# Designing a nanobody against a type I restriction modification specificity domain

The target is a type I restriction modification DNA specificity domain-containing protein from Bacilli.

Target sequence: MSNNLYRLSDICSPKQWKTISMNQLTDEGYPVYGANGIIGYYSEYTHTEETILITCRGATCGEINICQPYSYVTGNAMALDSLDKEKVDLKYLYYYLKYRGFKDVISGSAQPQITRNNISKIKIYLPDKNRQMLISSSEE

Starting nanobody (both chains are numbered sequentially, with no antibody scheme): QVQLVESGGGLVQPRGSLRLSCAASGFTFSYVAFSWYRQAPGKEREMVSTIKNGNGATNYSDSVKGRFTISRDNAKNTVYLHMNSLKPEDTAVYYCNAEGGEDSPWGQGTQVTVSS

Here is the predicted structure of the unmutated complex.
């Protein structure tokens, strides 16, 4: 009955990666994802595959995105690394989280933040993979 | 080097209007979202409004919705805050900040004072 309810940390490893200084960004190379999408380009990448990103600092805290393969993800975007693809479809999780929102785990008025600890504890409803794929297809 | 310079503040009567400007340099302006923050004496700095890169989508805190308008001019590397229907509680130092890097500096800000 409650077998379909998971903590976010049960299905992925939320992580903040090393920040690149804004003056090091260029218009060539791998895309760099920051607080609200691509903020420039760089000669290195942190991720080889599509990964869900949740903005974790600043005024756009709680926004959700998916990075391109071969992207650098900066520390202002929490990456949901090591997704358990046996249990969860990437697009299902994206739409689930987009509808769920993160208002309950955002703290700080001067600099809004989502901490790794707080986001790791949120609960996720995961029906079987076929139902997940049906749901994500209807959202697209 | 990354620089953000706020201007346009001043003393204004209640229900008055002001336009703040934020000049940005040292990075590619069009790639970056920007926000206005404010800090009243003895209070923590709080978000007022944000404007995204790309489609230019905007967001506002509840305390300023319907009264303030954020905009950007990518050709001039400048962010604006148009403040209407000002109230004494809007009195604060206003700062802009780039939402994309942890090392975005805070400028000196610009003082807005709404007389009572």
């Amino acid at each position: 009955m409650s077998n379909n309810l998971y903590r976010l940390s049960d299905i992925c490893s939320p992580k903040q990666w090393k920040t690149i200084s804004m003056n090091q960004l260029t218009d060539e190379g791998y895309p760099v994802y920051g607080a609200n999408g691509i903020i420039g380009y760089y000669s290195e990448y942190t991720h080889t595959e599509e990964t869900i990103l949740i903005t974790c600092r600043g005024a756009t805290c709680g926004e959700i995105n998916i990075c391109q393969p071969y992207s650098y993800v900066t520390g202002n975007a929490m990456a949901l690394d090591s997704l358990d693809k046996e249990k969860v479809d990437l697009k299902y999780l994206y739409y689930y989280l987009k509808y769920r929102g993160f208002k309950d785990v955002i703290s700080g008025s001067a600099q809004p933040q989502i901490t790794r600890n707080n986001i790791s504890k949120i609960k996720i409803y995961l029906p079987d993979k076929n139902r997940q794929m049906l749901i994500s297809s209807s959202e697209e | 080097q990354v620089q953000l310079v706020e201007s346009g503040g001043g003393l204004v009567q209640p229900r008055g209007s002001l336009r703040l400007s934020c000049a940005a340099s040292g990075f590619t302006f069009s790639y970056v979202a920007f926000s206005w923050y404010r800090q009243a004496p003895g209070k923590e700095r709080e978000m007022v409004s944000t404007i995204k890169n790309g489609n230019g989508a905007t967001n506002y805190s509840d305390s300023v919705k319907g009264r303030f308008t954020i905009s950007r001019d990518n050709a001039k590397n400048t962010v604006y805050l148009h403040m209407n229907s000002l109230k004494p509680e809007d009195t604060a130092v206003y700062y802009c900040n780039a939402e994309g890097g942890e090392d975005s500096p805070w400028g000196q800000g610009t003082q807005v004072t709404v007389s009572s």

All structures and binding outcomes here are computed, not measured.

## Ala98 to Thr and Ser104 to Arg

The first design changes Ala98 to Thr and Ser104 to Arg, both in the nanobody's CDR3 loop, and it ranks lower than the start. The original small residues only graze the target's Met22. With the larger pair, the complex can no longer be modelled with confidence, so there are no new contacts to interpret. Crowding is possible, but neither mutation can be singled out. The start remains the running best.

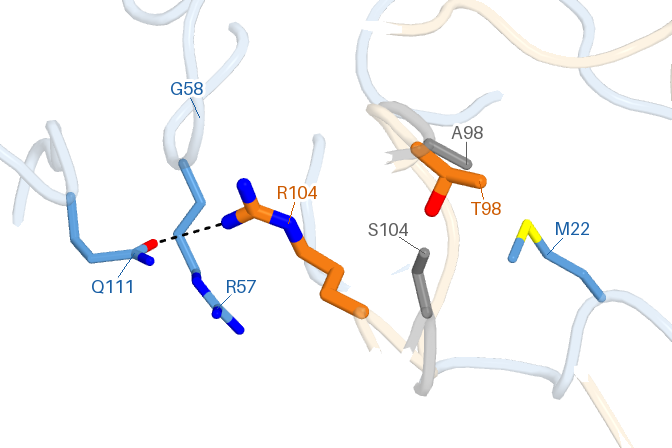
Ala98 to Thr and Ser104 to Arg near target Met22, Arg57, Gly58 and Gln111, with old side chains in gray, new ones in orange and target residues in blue. In every panel, a dashed line is a polar contact in that particular model; the text follows the consensus of the predictions, so the two can differ.

## Gly26 to Ser and Ser104 to Lys

Pairing Gly26 to Ser in CDR1 with Ser104 to Lys gives a design predicted to bind far worse than the start. Gly26 had only a faint contact with target Asn23, and again no reliable binding position emerges. Both designs so far put a long, positive side chain at 104, which suggests a poor fit near Met22, though each also carries another mutation. Neither change is kept.

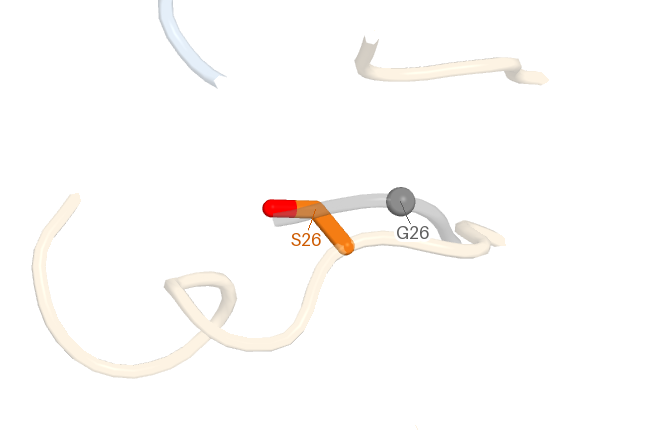
Gly26 to Ser, with no target residue near enough to be drawn.

## Tyr31 to Arg and Thr50 to Tyr

With Tyr31 to Arg in CDR1 and Thr50 to Tyr in CDR2, the modelled interaction gets stronger. Tyr31 lay against the target's Ile39 and Gly40, and Arg31 lies against Ile39 and Tyr41, its long carbon stem offering a nonpolar surface much as the ring did.

Thr50 hardly reached target Ala59 and Thr60. Tyr50 packs against both and forms a hydrogen bond to target Glu63, a natural partner for its hydroxyl. This design cannot divide the credit between the mutations, and both go into the new running best.

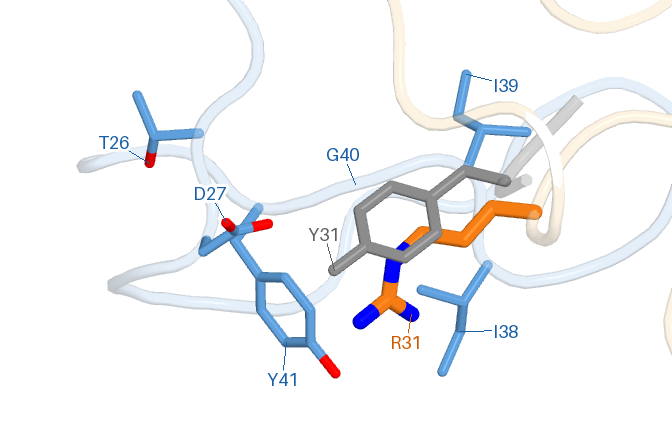
Tyr31 to Arg beside target Asp27, Ile39, Gly40 and Tyr41.

## Gly100 to Leu

Changing Gly100 to Leu in CDR3 leaves the ranking about level with the running best. The glycine brushed several target residues, including Met22, Ile39 and Asn76. Leucine settles against Met22, and its backbone forms a hydrogen bond to Asn76.

In the nanobody's framework, Tyr37 gains contact with target Pro112, and Arg45 with Ala110. However, Phe27 leaves target Met22, Arg31 leaves Tyr41, and Glu102 loses its hydrogen bond to Thr19. The gains and losses appear to cancel, and the running best keeps its glycine.

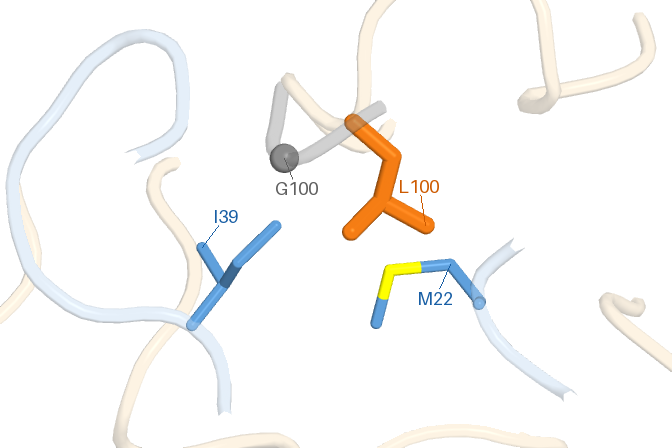
Gly100 to Leu next to target Met22 and Ile39.

## Gly100 to Ile and Gly101 to Tyr

The next design combines Gly100 to Ile with Gly101 to Tyr and is predicted to bind worse. Ile100 behaves much like leucine, touching target Met22 and bonding to Asn76 through its backbone. Gly101 scarcely met those residues, whereas Tyr101 covers Met22 and Ile39.

Meanwhile, the nanobody's Arg31 loses its packing on target Ile39 and Tyr41. The new ring may be competing with it for Ile39, so a contact gained by one loop could cost another. Both mutations are dropped.

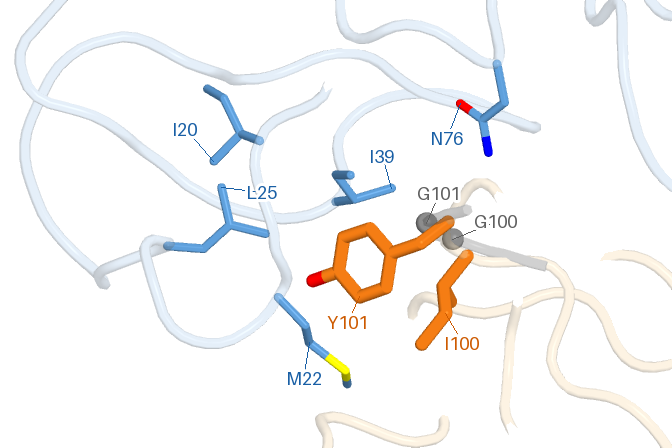
Gly100 to Ile and Gly101 to Tyr among target Ile20, Met22, Leu25, Ile39 and Asn76.

## Asn53 to Pro

Asn53 to Pro, in CDR2, makes little difference to predicted binding. Asparagine formed a hydrogen bond to the backbone of target Asn36, which proline has no donor to replace and only lightly touches. Elsewhere, the backbone of the nanobody's Gly100 picks up a bond to target Asn76, while Arg31 slips off Tyr41. The bond from position 53 seems dispensable here, but with no net gain, Asn53 stays.

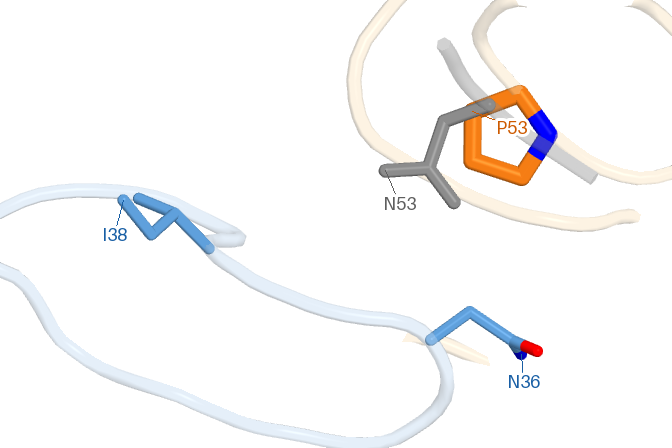
Asn53 to Pro near target Asn36 and Ile38.

## Val32 to Phe

The design with Val32 to Phe, in CDR1, ranks higher than the running best. Valine only just reached target Met22, while phenylalanine packs against both Met22 and Ile39. The nanobody's Asp103 also gains a hydrogen bond to the Met22 backbone.

Methionine and isoleucine make good neighbours for an aromatic ring, and the likely benefit is fuller burial of this hydrophobic patch. Phe32 joins Arg31 and Tyr50 in the running best.

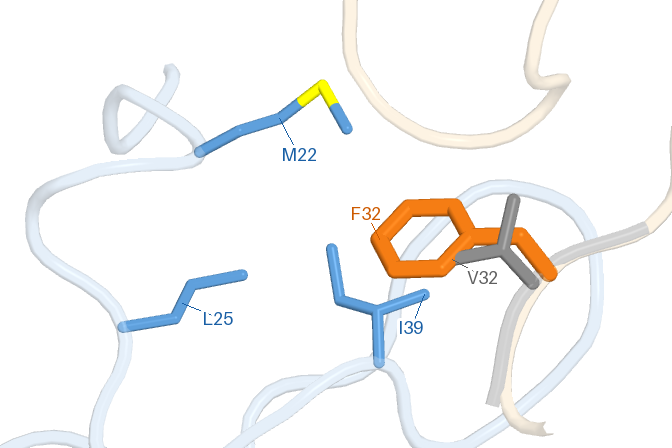
Val32 to Phe alongside target Met22, Leu25 and Ile39.

## Tyr50 to Thr and Ser104 to Gly

Reverting Tyr50 to Thr while changing Ser104 to Gly weakens the modelled interaction. Position 50 goes from packing on target Ala59 and Thr60 to skimming them, and position 104 loses its slight contact with Met22.

CDR3 also rearranges. The backbone of Gly101 bonds to target Asn76 and Pro105 meets Met22, but Glu102 leaves Asn76 and Asp103 gives up its bond to Met22. Either the missing ring or the altered loop could be responsible, and the running best is unchanged.

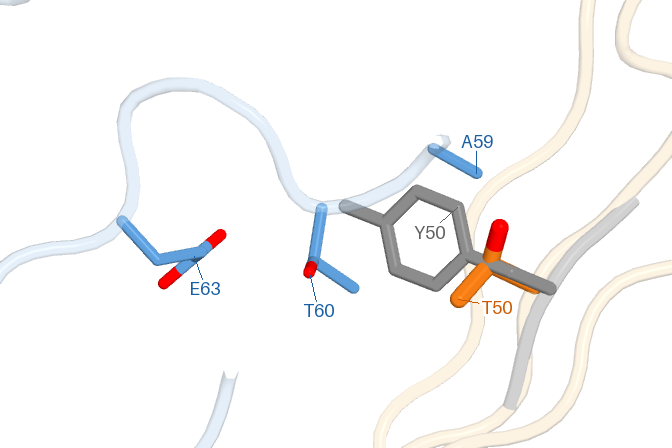
Tyr50 to Thr facing target Ala59, Thr60 and Glu63.

## Glu102 to His

With Glu102 to His in CDR3, the design ranks about the same. Glutamate formed a salt bridge with target Arg57, a hydrogen bond to Thr19, and packing contacts with Thr19 and Asn76. Histidine still rests on Thr19 and makes a hydrogen bond to Arg57.

Elsewhere, the nanobody's Lys52 gains packing on target Glu63 and Ala33 loses it on Asn36. A polar residue seems sufficient at 102, even without the negative charge. Glu102 is retained.

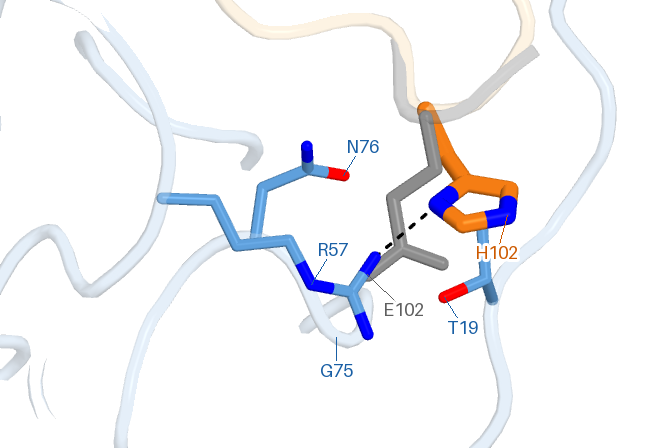
Glu102 to His near target Thr19, Arg57 and Asn76.

## Arg31 to Gln

Predicted binding gets worse with Arg31 to Gln. In the running best, Arg31 forms a salt bridge with target Asp27 and lies along Ile39, Gly40 and Tyr41. The shorter, neutral glutamine keeps only the Ile39 contact. Because this mutation stands alone, it is good evidence that arginine contributes, probably through both its reach and its charge. Arg31 stays.

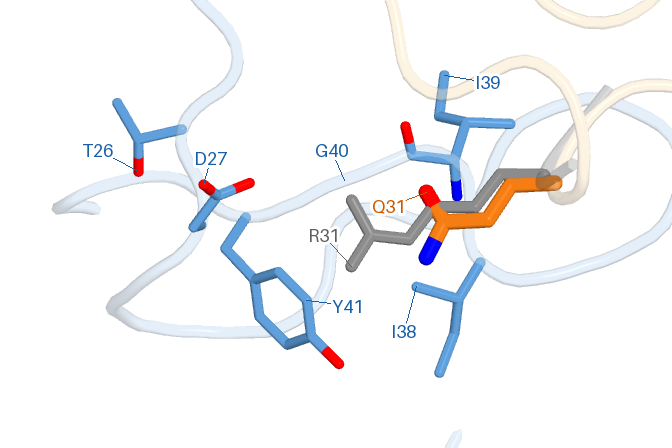
Arg31 to Gln beside target Asp27, Ile39, Gly40 and Tyr41.

## Arg31 to Phe and Tyr50 to His

Together, Arg31 to Phe and Tyr50 to His rank far lower than the running best. The nanobody's placement becomes too uncertain to read contacts from. Phenylalanine cannot replace arginine's salt bridge to target Asp27, and histidine offers less surface than tyrosine to Ala59 and Thr60. Both are plausible costs, but their shares are unknown and neither mutation is adopted.

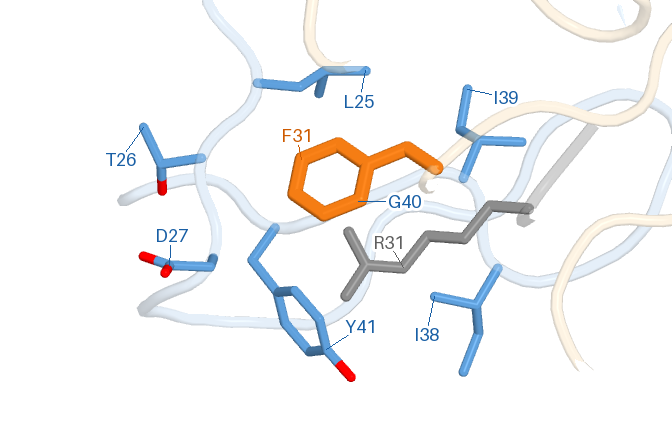
Arg31 to Phe near target Leu25, Asp27, Ile39 and Tyr41.

## Arg31 to Thr and Asn53 to Val

A design with Arg31 to Thr and Asn53 to Val is predicted to bind far worse. Like glutamine, Thr31 holds on to target Ile39 but loses Asp27, Gly40 and Tyr41. Val53 cannot reproduce asparagine's bond to the target's Asn36 backbone, and new packing between the nanobody's Lys52 and target Glu63 does not compensate.

Proline lost that same bond at little cost, which points toward position 31, although valine may bring a penalty of its own. The running best stands.

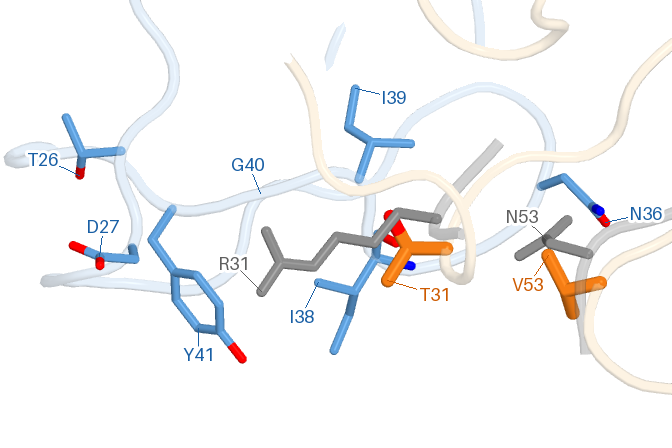
Arg31 to Thr and Asn53 to Val near target Asp27, Asn36, Ile39 and Tyr41.

## Tyr50 to Asp and Glu102 to Arg

When Tyr50 to Asp is paired with Glu102 to Arg, the modelled interaction gets much weaker and no trustworthy arrangement is found. Charge repulsion is a reasonable guess. Asp50 replaces the ring on target Ala59 and Thr60 with an acid near Glu63, while Arg102 puts a positive charge where glutamate paired with target Arg57. The two effects cannot be separated, and both mutations are discarded.

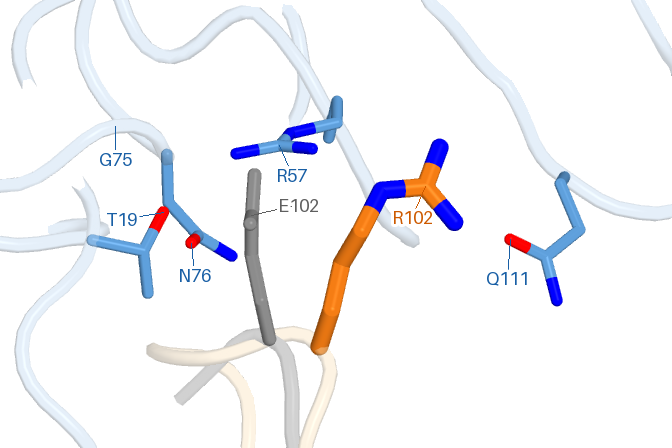
Glu102 to Arg near target Thr19, Arg57, Asn76 and Gln111.

## Gly100 to Leu and Gly101 to Thr

Combining Gly100 to Leu with Gly101 to Thr gives a design that ranks far higher. Leu100 keeps the glycine's backbone bond to target Asn76 and adds packing on Met22. Where Gly101 made only glancing contacts, Thr101 packs on Met22, forms hydrogen bonds to the backbones of target Ile20 and Met22, and bonds to Asn76 through its own backbone.

The nanobody gains contacts further away too: Tyr37 meets target Ala59, Tyr50 packs on Glu63, and Arg45 forms a backbone-to-backbone bond with Ala110. In exchange, Val2 leaves target Met22, Arg31 leaves Tyr41 and Glu102 stops packing on Thr19.

Threonine's methyl and hydroxyl suit a spot where a hydrophobic side chain adjoins exposed backbone, and replacing glycines may also steady the loop. Leu100 alone made little difference earlier, but that was before Phe32, and Thr101 is never tested alone. The credit belongs to the pair, which enters the running best.

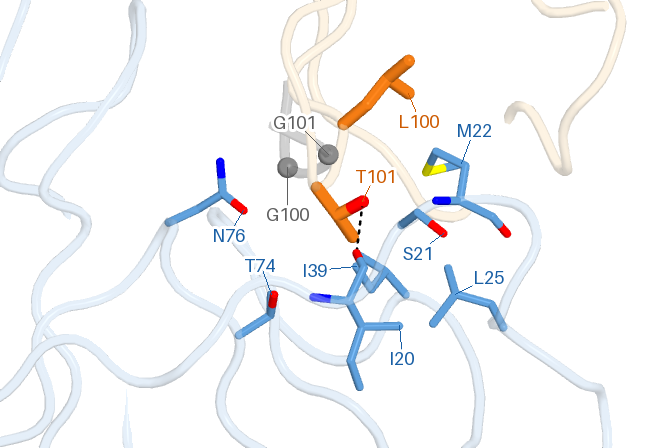
Gly100 to Leu and Gly101 to Thr among target Ile20, Ser21, Met22 and Asn76.

## Tyr50 to Thr

Made alone in this new running best, Tyr50 to Thr is predicted to bind worse. Threonine still packs on target Ala59 and Thr60, but loses tyrosine's packing and hydrogen bond with Glu63. The nanobody's Met47 also leaves Ala59, and Thr101 loses its backbone bond to target Asn76. This isolates a benefit from Tyr50, probably its ability to span the surface from Ala59 to Glu63, and the tyrosine is kept.

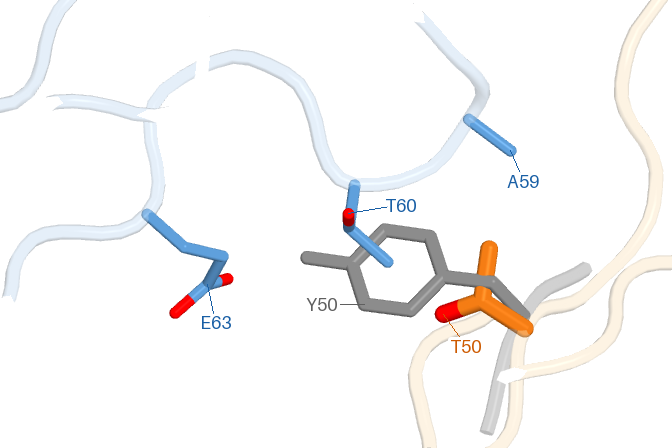
Tyr50 to Thr next to target Ala59, Thr60 and Glu63.

## Leu100 to Phe

Leu100 to Phe ranks lower than the running best. Phenylalanine preserves the packing on target Met22 and the backbone bond to Asn76, so the contacts at 100 do not explain the drop.

Around it, the nanobody's Phe27 loses Met22 and Thr101 loses its bond to Asn76, although Thr101 gains contact with target Thr74 and Glu102 bonds to the Met22 backbone. The larger ring may be displacing its neighbours at an already well-covered site. Leu100 stays.

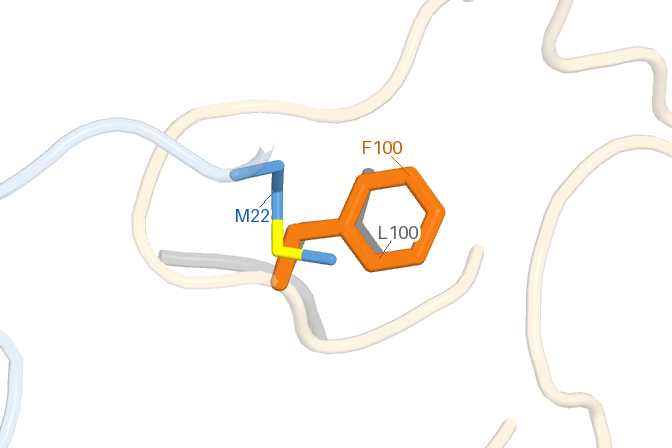
Leu100 to Phe against target Met22.

## What this target wants from a binder

The best design overall carries Tyr31 to Arg, Val32 to Phe, Thr50 to Tyr, Gly100 to Leu and Gly101 to Thr. It ranks far higher than the start, and its interface is predicted with confidence.

Final sequence: QVQLVESGGGLVQPRGSLRLSCAASGFTFSRFAFSWYRQAPGKEREMVSYIKNGNGATNYSDSVKGRFTISRDNAKNTVYLHMNSLKPEDTAVYYCNAELTEDSPWGQGTQVTVSS

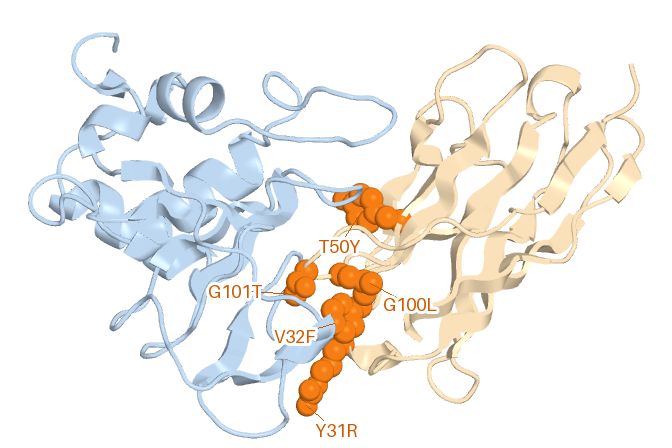
The final complex, with the target in pale blue, the nanobody in pale orange and side chains that differ from the start as orange spheres.

The predictions favor a close hydrophobic fit around the target's Met22, supplied by the nanobody's Phe27, Phe32, Leu100 and Thr101, with Phe32 extending to Ile39. Alongside leucine at 100, they favor a small side chain at 101 that can hydrogen bond to the target backbone at Ile20 and Met22.

They also favor side chains that combine packing with a polar tip. Arg31 lies on target Ile39 and pairs with Asp27, while Tyr50 covers Ala59 and Thr60 and bonds to Glu63. The nanobody's Lys52 and Asp103 add salt bridges to target Glu63 and Arg57, and framework residues Tyr37, Glu44 and Arg45 meet the target's Pro112, Ser109 and Ala110, though none of these nanobody positions was varied. There is some latitude at 53 and 102, where proline and histidine, respectively, are tolerated.

The predictions argue against shorter, neutral residues at 31, threonine at 50 and phenylalanine at 100. With less certainty, since these appear only in paired mutations, they also disfavor tyrosine at 101, a long positive side chain at 104, and placing like charges beside the target's Glu63 or Arg57.